Building against a greasy turn in a small helix-turn-helix protein

Some protein surfaces offer a binder an obvious pocket. This one offers a hydrophobic turn with charged and polar groups crowded around it. The target is a DNA-binding transcriptional regulator of the XRE family, from Ruminococcus, and proteins of this family typically grip DNA through a helix-turn-helix fold. At the site in question, L24, F25 and L26 sit at the end of one helix and in the loop that follows, with H27 just beyond. Around them lie E22, K23, Q30, R33, Y34, E38, H44 and N48. A binder has to cover the greasy residues while giving the polar ones, and the exposed backbone of the loop, something suitable to pair with.

The structures here are predicted, and the verdicts on binding are computed from those predicted interfaces; nothing has been measured.

Target sequence: MNYGRVRDLREDADITQKEAAEKLFLHLTQYRRYECGESEIPLHIAINIAKLYGVSLDYIAGLSDDKRGLTKSALTAKETTLVNGFRKLSSTDQGRLLERLEVLLGDEE

The starting point is an 83-residue minibinder that meets the site mainly with its first two helices.

Starting sequence: SLLTREQRAEVRAFERGKLAPVDAVNERNSSIVFELKDSGMPEEQVMAVYRAFDAIESPGYDKVARLKQRLIEKLEAENAAAN

Computed backbone of the complex, before any changes:
Amino acid sequence: MNYGRVRDLREDADITQKEAAEKLFLHLTQYRRYECGESEIPLHIAINIAKLYGVSLDYIAGLSDDKRGLTKSALTAKETTLVNGFRKLSSTDQGRLLERLEVLLGDEE
Amino acid sequence: SLLTREQRAEVRAFERGKLAPVDAVNERNSSIVFELKDSGMPEEQVMAVYRAFDAIESPGYDKVARLKQRLIEKLEAENAAAN
């Protein structure tokens, strides 16, 4: 597994590998192996890396481009209400809503 | 580098095998120190625990580094003898 985002986060924070290892309370040899992908990062270490840099675990794992930390969703209040309402609709009504959205988006050609 | 691709792979596999138990201890100790920090332990005490663990762990890392270097030197000597 390649964890190139861990290296990028460290470089963006302008700290050395030794400083990053110290902030994570790791031996430098182990830290270097995590950063270069020669060792798989255990989940609890990945969580601590996420905490150190204030990013999501999904960002570190490459599952999302969103760096947001362990805080609330990036959705606005209106977007949250919309998503929650959508989830309560029947499958049929969800389809109707999506069709209406496509019409509204497509009318501007 | 003076080693072939296959020799470099051999060195990496050797190092991984020797480091595995040392790294397991370091992972666990890292998590302990991080939990102490998160629970509100003063930074000076957190760093003292970290340094104590690091001092306990370092001989193991140093030994693996020496064994790795000896393997590299052996392989380099074999390459030189083949010329």
């Amino acid at each position: 597994m390649n964890y190139g985002r861990v290296r990028d986060l460290r470089e963006d924070a302008d700290i050395t590998q030794k400083e990053a290892a110290e902030k994570l309370f790791l031996h430098l040899t182990q830290y270097r192996r995590y950063e270069c992908g020669e060792s798989e990062i255990p989940l609890h270490i990945a969580i601590n890396i996420a905490k150190l840099y204030g990013v999501s675990l999904d960002y570190i794992a490459g599952l999302s481009d969103d760096k947001r930390g362990l805080t609330k969703s990036a959705l606005t209040a209106k977007e949250t209400t919309l998503v929650n309402g959508f989830r309560k609709l029947s499958s049929t009504d969800q389809g109707r809503l999506l069709e209406r959205l496509e019409v509204l988006l497509g009318d501007e050609e | 580098s003076l080693l072939t691709r296959e020799q470099r792979a051999e060195v990496r596999a050797f190092e991984r095998g020797k480091l595995a138990p040392v790294d397991a201890v370091n992972e666990r100790n890292s998590s302990i120190v991080f939990e102490l920090k998160d629970s509100g332990m003063p930074e000076e005490q957190v760093m003292a625990v970290y340094r104590a663990f690091d001092a306990i762990e370092s001989p193991g890392y140093d030994k693996v580094a020496r064994l790795k270097q000896r393997l590299i030197e052996k392989l380099e000597a074999e390459n030189a003898a083949a010329n």

In the starting model, binder residues V33, F34, K37, V46 and Y50 all touch target F25. Binder N26, S30 and Y50 hydrogen-bond to the target's backbone around the turn. Charge is less tidy: binder D23 pairs with target R33, but binder E15 sits near target E38 and binder R16 near target R33, like facing like. Each design below changes one residue of the parent sequence, the best one so far.

The first design is Y61S, and its binding outlook is strongly negative in the prediction. Y61 is on the binder's second helix, where its ring rests against target H27 and T29. With serine there, the model no longer settles on a reliable placement, so no new contacts can be read. A likely reason is size: serine is too small to cover what tyrosine covered. The parent sequence stays as it was.

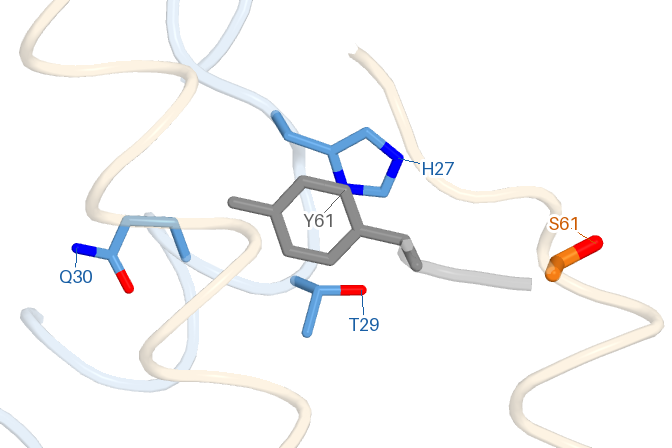
Y61S laid onto the earlier design's pose, with the old side chain in gray, the new one in orange and target residues H27, T29 and Q30 in blue. Dashes in these pictures mark polar contacts in a single prediction; the text goes by what most predictions agree on, which may be fewer bonds.

Next is Y50A, also on the second helix. In this variant, predicted recognition of the target is far poorer than in the parent. Y50 lies against target E22 and F25, and its side chain hydrogen-bonds to the backbone of L26. Alanine has neither a ring nor a polar group to offer, which probably matters here, and the model finds no dependable binding arrangement. The parent is unchanged.

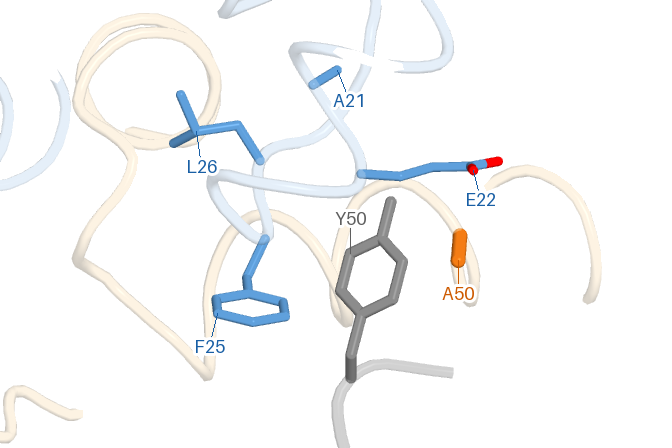
Y50A laid onto the earlier design's pose, near target residues A21, E22, F25 and L26.

F34P moves to the first helix. The substitution is predicted to reduce affinity for the target by a large margin. F34 reaches target L24, F25, N48 and K51, a broad set of contacts for one side chain. Proline leaves the model without a trustworthy pose. Proline usually disrupts the middle of a helix, so the damage may go beyond the lost ring. The edit is dropped.

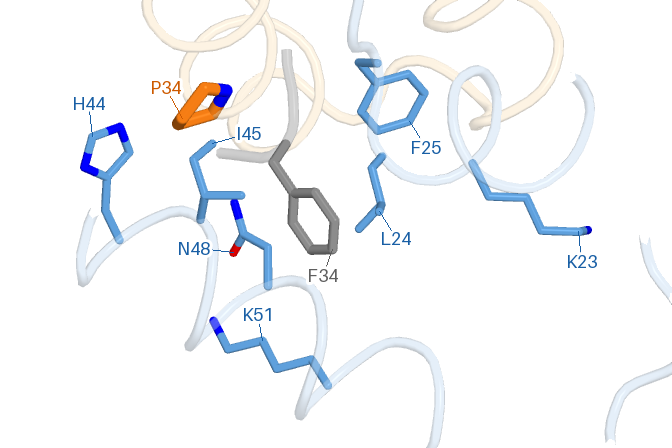
F34P laid onto the earlier design's pose, near target residues K23, L24, F25, H44, I45, N48 and K51.

F34L keeps the position greasy and should suit a helix. Its predicted binding outlook is still strongly negative. L34 touches only target F25, where phenylalanine also reached L24, N48 and K51. Other contacts vanish too: binder E27 with P42, S30 with L26, and the D38 salt bridge with K51. Leucine is hydrophobic but lacks the flat aromatic ring, which may be what this spot needs. The parent keeps F34.

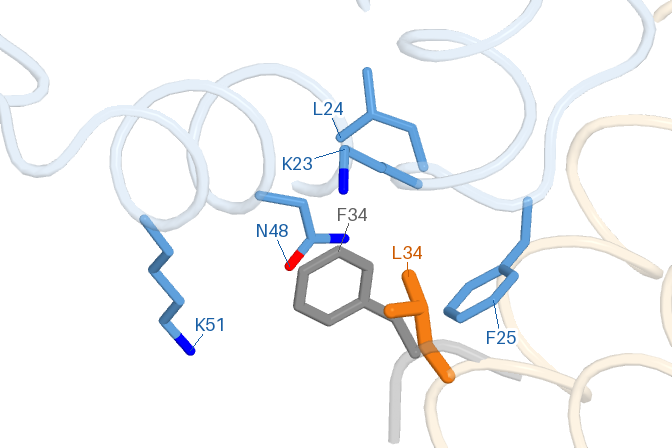
F34L, with target residues K23, L24, F25, N48 and K51.

F34S puts a small polar group in the same place. In this variant, modelled recognition of the target is far poorer than in the parent sequence. The contacts with L24, F25, N48 and K51 cannot be traced to any replacement, because the prediction does not commit to a pose. Serine offers little greasy surface to set against F25, a plausible cause. The parent carries on unaltered.

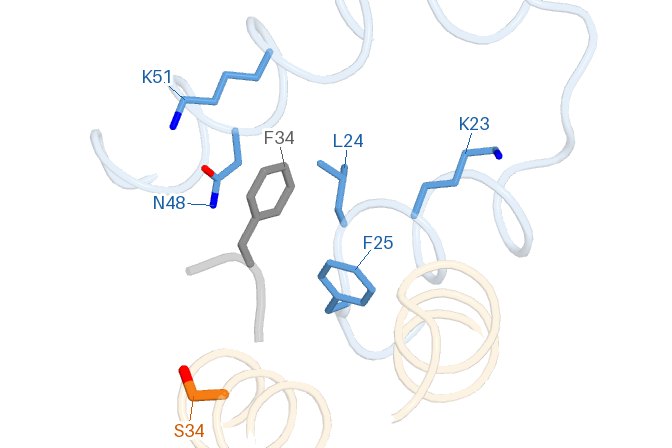
F34S laid onto the earlier design's pose, near target residues K23, L24, F25, N48 and K51.

L19Q swaps a greasy residue for a polar one on the first helix. The substitution is predicted to be roughly neutral for affinity. L19 lies along target R33, and Q19 does the same. Elsewhere, binder E15 gains a salt bridge with R33, Y50 touches L26 and S58 hydrogen-bonds to H27, while S30 loses L26 and D38 loses its salt bridge with K51. The long, partly greasy side chain of arginine can plausibly accept either neighbor. With no clear gain, L19 stays.

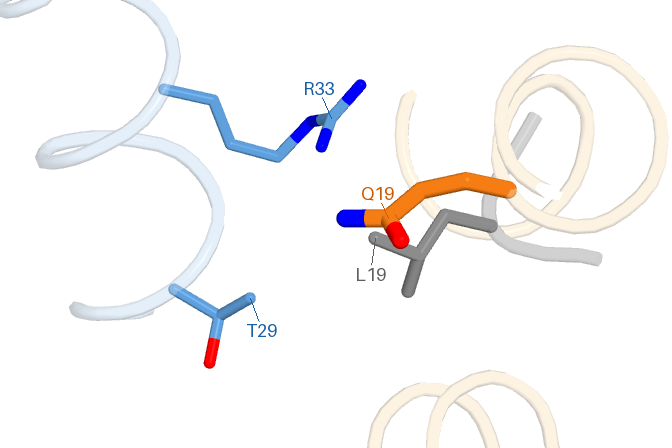
L19Q, with target residues T29 and R33.

F34T offers a branched side chain, somewhat larger than serine. Its binding outlook is strongly negative by prediction. Once again the parent's contacts with L24, F25, N48 and K51 have no readable successor, since the binder is not placed with confidence. Threonine is still much smaller than phenylalanine and partly polar, a likely handicap against this greasy patch. F34 remains in the parent.

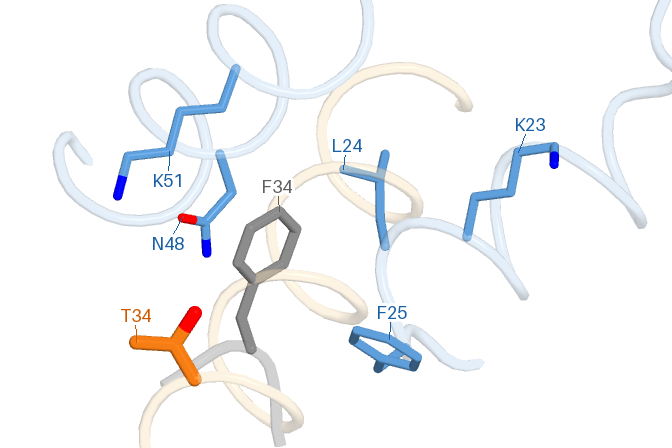
F34T laid onto the earlier design's pose, near target residues K23, L24, F25, N48 and K51.

D38Y lies farther along the first helix. Predicted recognition of the target is far poorer than in the parent. D38 forms a salt bridge with target K51; Y38 only grazes K51 and L52. Losing a negative charge beside a lysine may contribute, but it is unlikely to be the whole story, because L19Q also lost this salt bridge and came out about even. The parent keeps D38.

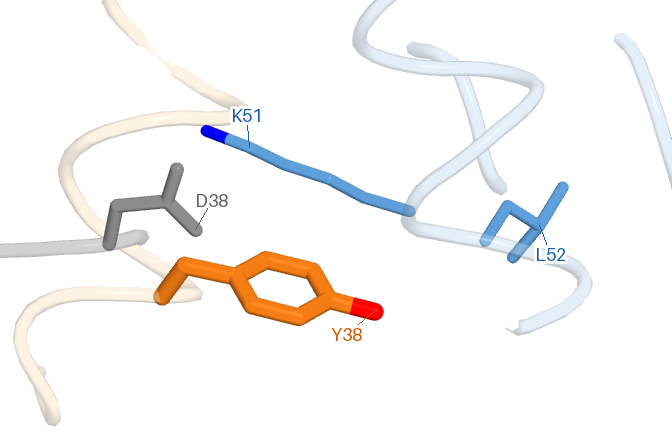
D38Y, with target residues K51 and L52.

D54R reverses a charge on the second helix. The substitution is predicted to reduce affinity sharply. That is a striking drop for a residue that makes only marginal contact with target H27 in the parent. The variant has no reliable pose, so the contacts do not explain the result. One possibility is that a positive charge is unwelcome near a histidine, which can carry some positive charge itself. D54 stays.

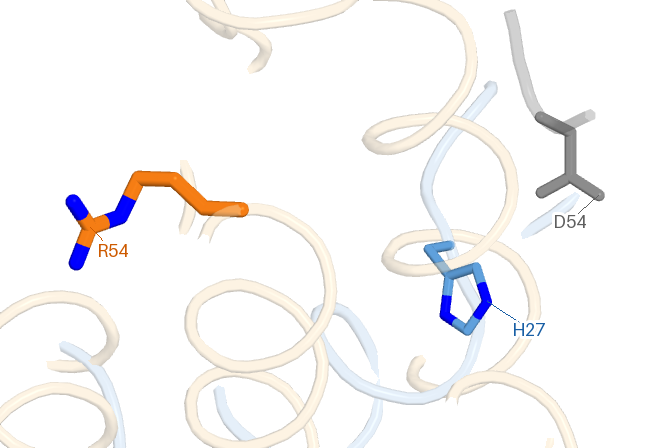
D54R laid onto the earlier design's pose, near target residue H27.

F34H returns to the first helix with a ring that is smaller and more polar than phenylalanine's. The predicted binding outlook is strongly negative. No believable arrangement replaces the parent's contacts with L24, F25, N48 and K51. Histidine is aromatic, so a ring alone does not seem to be enough; its polarity is a reasonable suspect. The parent sequence is kept.

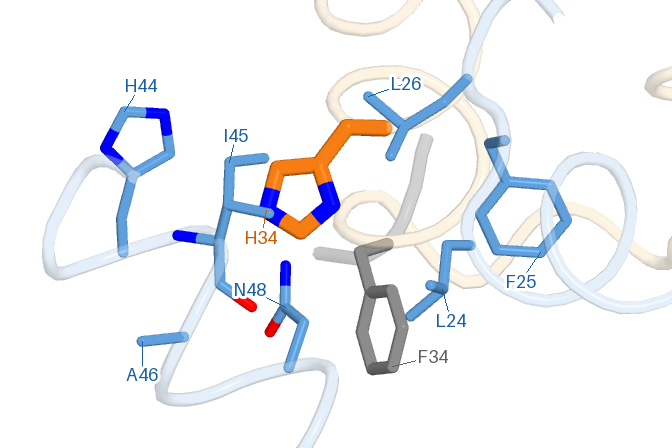
F34H laid onto the earlier design's pose, near target residues L24, F25, L26, H44, I45, A46 and N48.

G17A adds a single methyl group on the first helix, at a position with no steady contact with the target before or after. In this variant, recognition of the target is predicted to be improved over the parent. Binder E15 now forms a salt bridge with R33, S30 touches F25 and Y50 touches L26, while the salt bridges from D23 to R33 and from D38 to K51 disappear. Alanine generally favors a helix more than glycine does, so a steadier first helix is a fair guess at the cause. A17 is carried forward into the parent sequence.

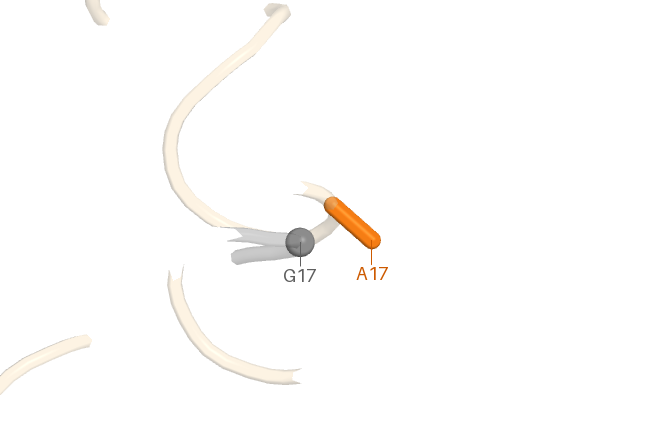
G17A, where no target residue is close enough to be drawn.

S30W places the largest side chain on the first helix, at the turn. The substitution is predicted to reduce affinity greatly. In the parent, S30's side chain hydrogen-bonds to the backbone of target L24 and touches F25 and L26. With tryptophan, the model cannot place the binder dependably. The simplest inference is that there is no room for so much bulk where a serine fits. S30 is retained.

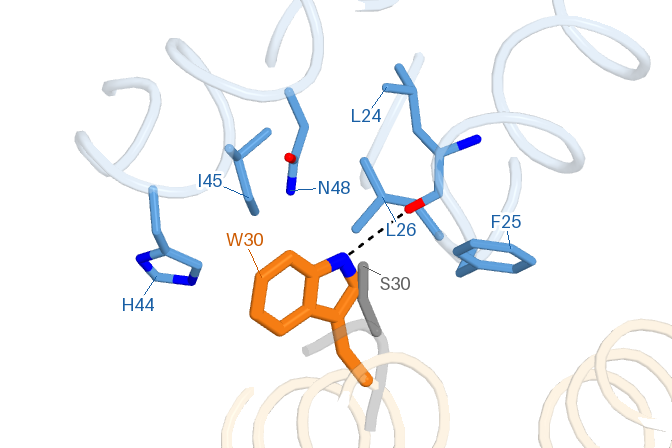
S30W, with target residues L24, F25, L26, H44, I45 and N48.

V33A trims a greasy side chain one step along the same helix. Its predicted binding outlook is negative, though not drastically so. V33 rests on target F25, and A33 still does. The kind of contact is unchanged, but alanine has less surface to give it, which would fit a moderate loss. V33 stays in the parent.

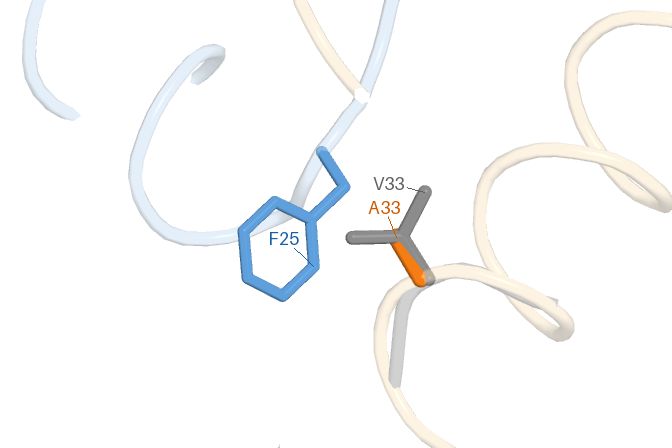
V33A, with target residue F25.

E27Q replaces an acid with its neutral amide on the first helix. Recognition of the target is predicted to be improved over the parent sequence. E27 hydrogen-bonds to target Q30 and Y34 and touches P42 and I45. Q27 keeps the bond to Y34 and the contact with P42 but gives up the other two, while binder Y61 now also reaches Q30. On a simple tally this residue does less than before, so its contacts do not account for the gain. Q27 joins A17 in the parent.

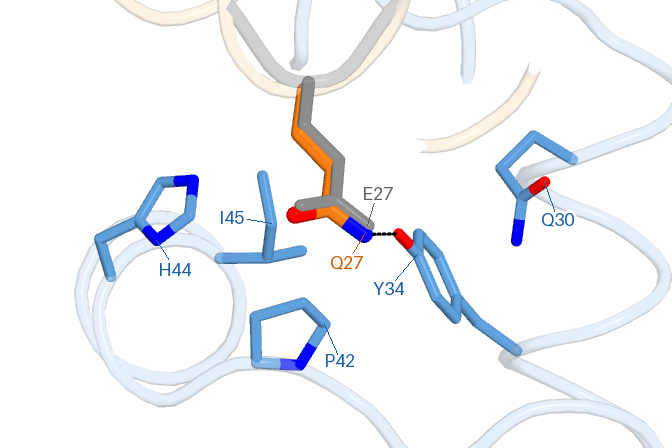
E27Q, with target residues Q30, Y34, P42, H44 and I45.

N26D makes the opposite kind of change next door, from amide to acid. The substitution is predicted to be about neutral for affinity. N26 touches target L26, H27 and Q30, and its side chain hydrogen-bonds to the backbone of H27. D26 keeps that backbone bond and adds one to the side chain of Q30. Around it, binder D23 regains a salt bridge with R33 as E15 loses one. Aspartate and asparagine are nearly the same size and shape, which may be why the swap is tolerated. N26 remains.

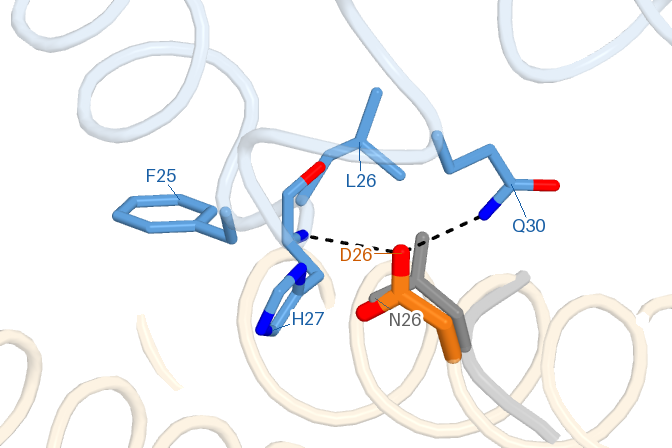
N26D, with target residues F25, L26, H27 and Q30.

S30F tries a smaller aromatic than tryptophan at the turn. Its predicted binding outlook is strongly negative. The parent's S30 bonds to the backbone of L24 and touches F25; F30 yields no settled pose. As with tryptophan, excess bulk is the likely problem, even though the neighboring target surface is greasy. S30 holds its place.

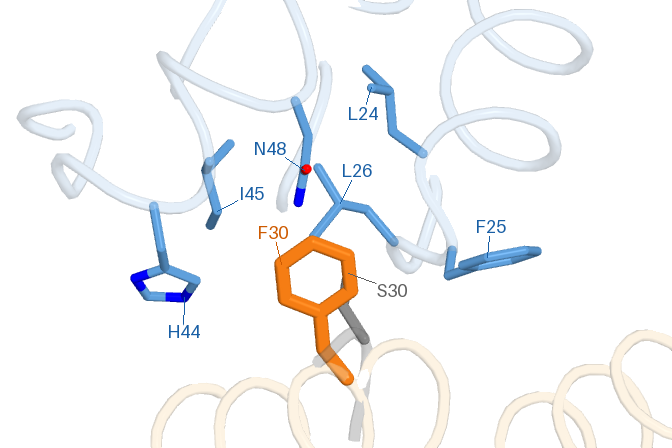
S30F, with target residues L24, F25, L26, H44, I45 and N48.

F34L now gets a second hearing, this time with A17 and Q27 in the parent. Recognition of the target is predicted to be poorer than in the parent, by a clear but not a large margin. F34 touches L24, F25 and N48 in this parent, and L34 again keeps only F25. Binder S30 gains a hydrogen bond to the backbone of F25, without rescuing the result. Narrower coverage by leucine remains a reasonable explanation. F34 is kept.

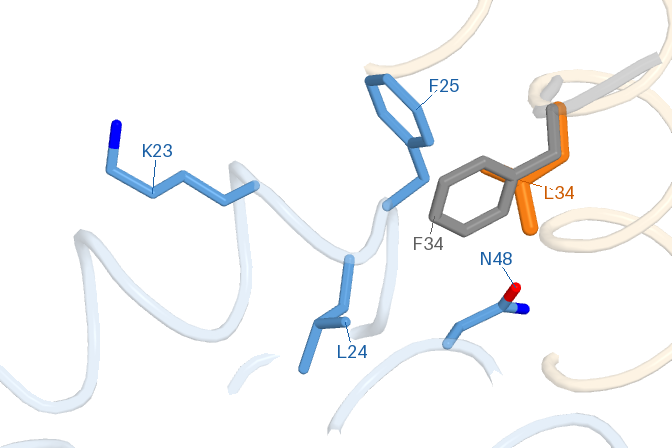
F34L in the updated parent, with target residues K23, L24, F25 and N48.

N26Q preserves the amide but lengthens the side chain. The substitution is predicted to reduce affinity by a wide margin. Q26 still touches L26 and H27, but the hydrogen bond to the backbone of H27 is gone, as is the contact with Q30. Nearby, binder Q27 leaves P42, and S30 trades its bond to the backbone of L24 for one to F25's. The extra length probably puts the amide out of register with the loop. N26 stays.

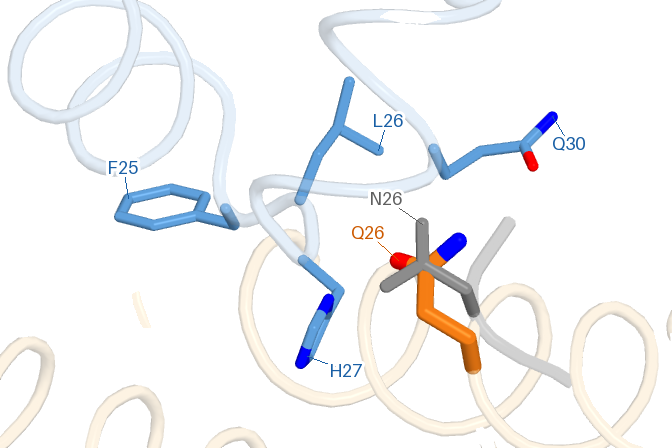
N26Q, with target residues F25, L26, H27 and Q30.

F34W asks whether a larger ring can do more. Its predicted binding outlook is negative, to a moderate degree. W34 keeps L24, F25 and N48 and adds a side-chain hydrogen bond to the backbone of L24; S30 gains one to the backbone of F25. The contact list looks richer, so it does not explain the loss, though tryptophan's extra size may carry a cost that the list does not show. The parent retains F34.

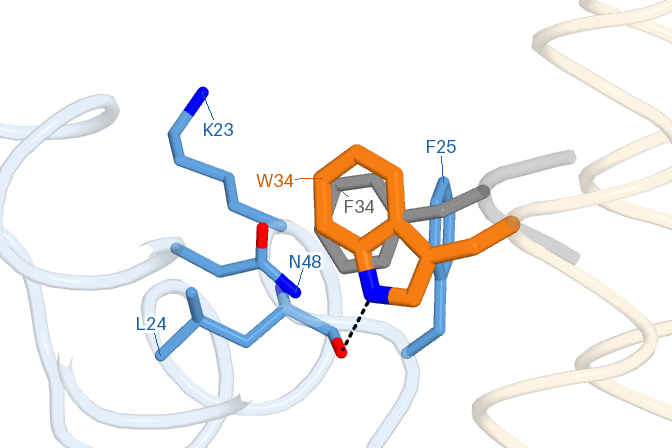
F34W, with target residues K23, L24, F25 and N48.

That leaves the parent with A17 and Q27 as the overall best, G17A/E27Q relative to the start, and it is predicted to bind far better than the starting design.

Final sequence: SLLTREQRAEVRAFERAKLAPVDAVNQRNSSIVFELKDSGMPEEQVMAVYRAFDAIESPGYDKVARLKQRLIEKLEAENAAAN

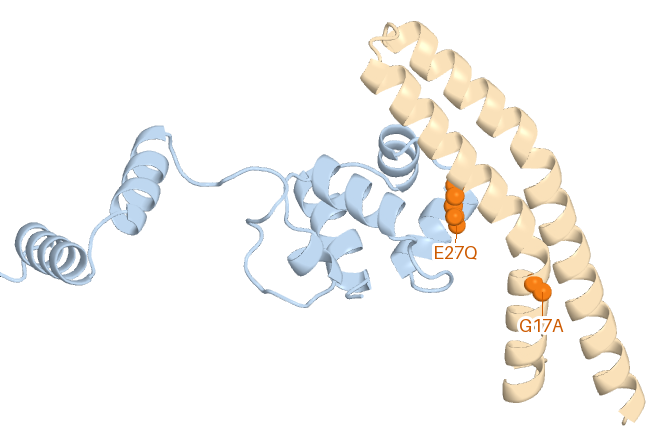
The whole final complex, with the target in pale blue, the binder in pale orange and the side chains that differ from the start as orange spheres.

What does this target want from a binder? The predictions favor an aromatic, greasy side chain at binder position 34, set against target L24, F25 and N48. Phenylalanine comes out ahead of leucine, tryptophan, histidine, serine, threonine and proline. Position 33 favors valine over alanine, for fuller cover of F25. On the second helix, tyrosines at 50 and 61 look important, though each was tested against only one much smaller residue.

The loop's backbone calls for small, well-fitted polar groups. Position 30 favors serine, with phenylalanine and tryptophan both strongly disfavored. Position 26 favors a short side chain that can hydrogen-bond to the backbone of H27: asparagine and aspartate come out about level, and the longer glutamine falls far behind.

Some positions are more forgiving, or harder to read. Position 19, beside R33, accepts leucine or glutamine. Position 27 favors glutamine over glutamate, for reasons the contacts leave open. Position 17 favors alanine over glycine without touching the target, a reminder that the binder's own helix may matter as much as its contacts. Tyrosine at 38 and arginine at 54 are best avoided, but the salt bridge from D38 to K51 does not look essential, since the final model does without it. In short, the predictions favor covering F25 well, keeping the residues that face the loop small and polar, and adding bulk or charge there only with caution.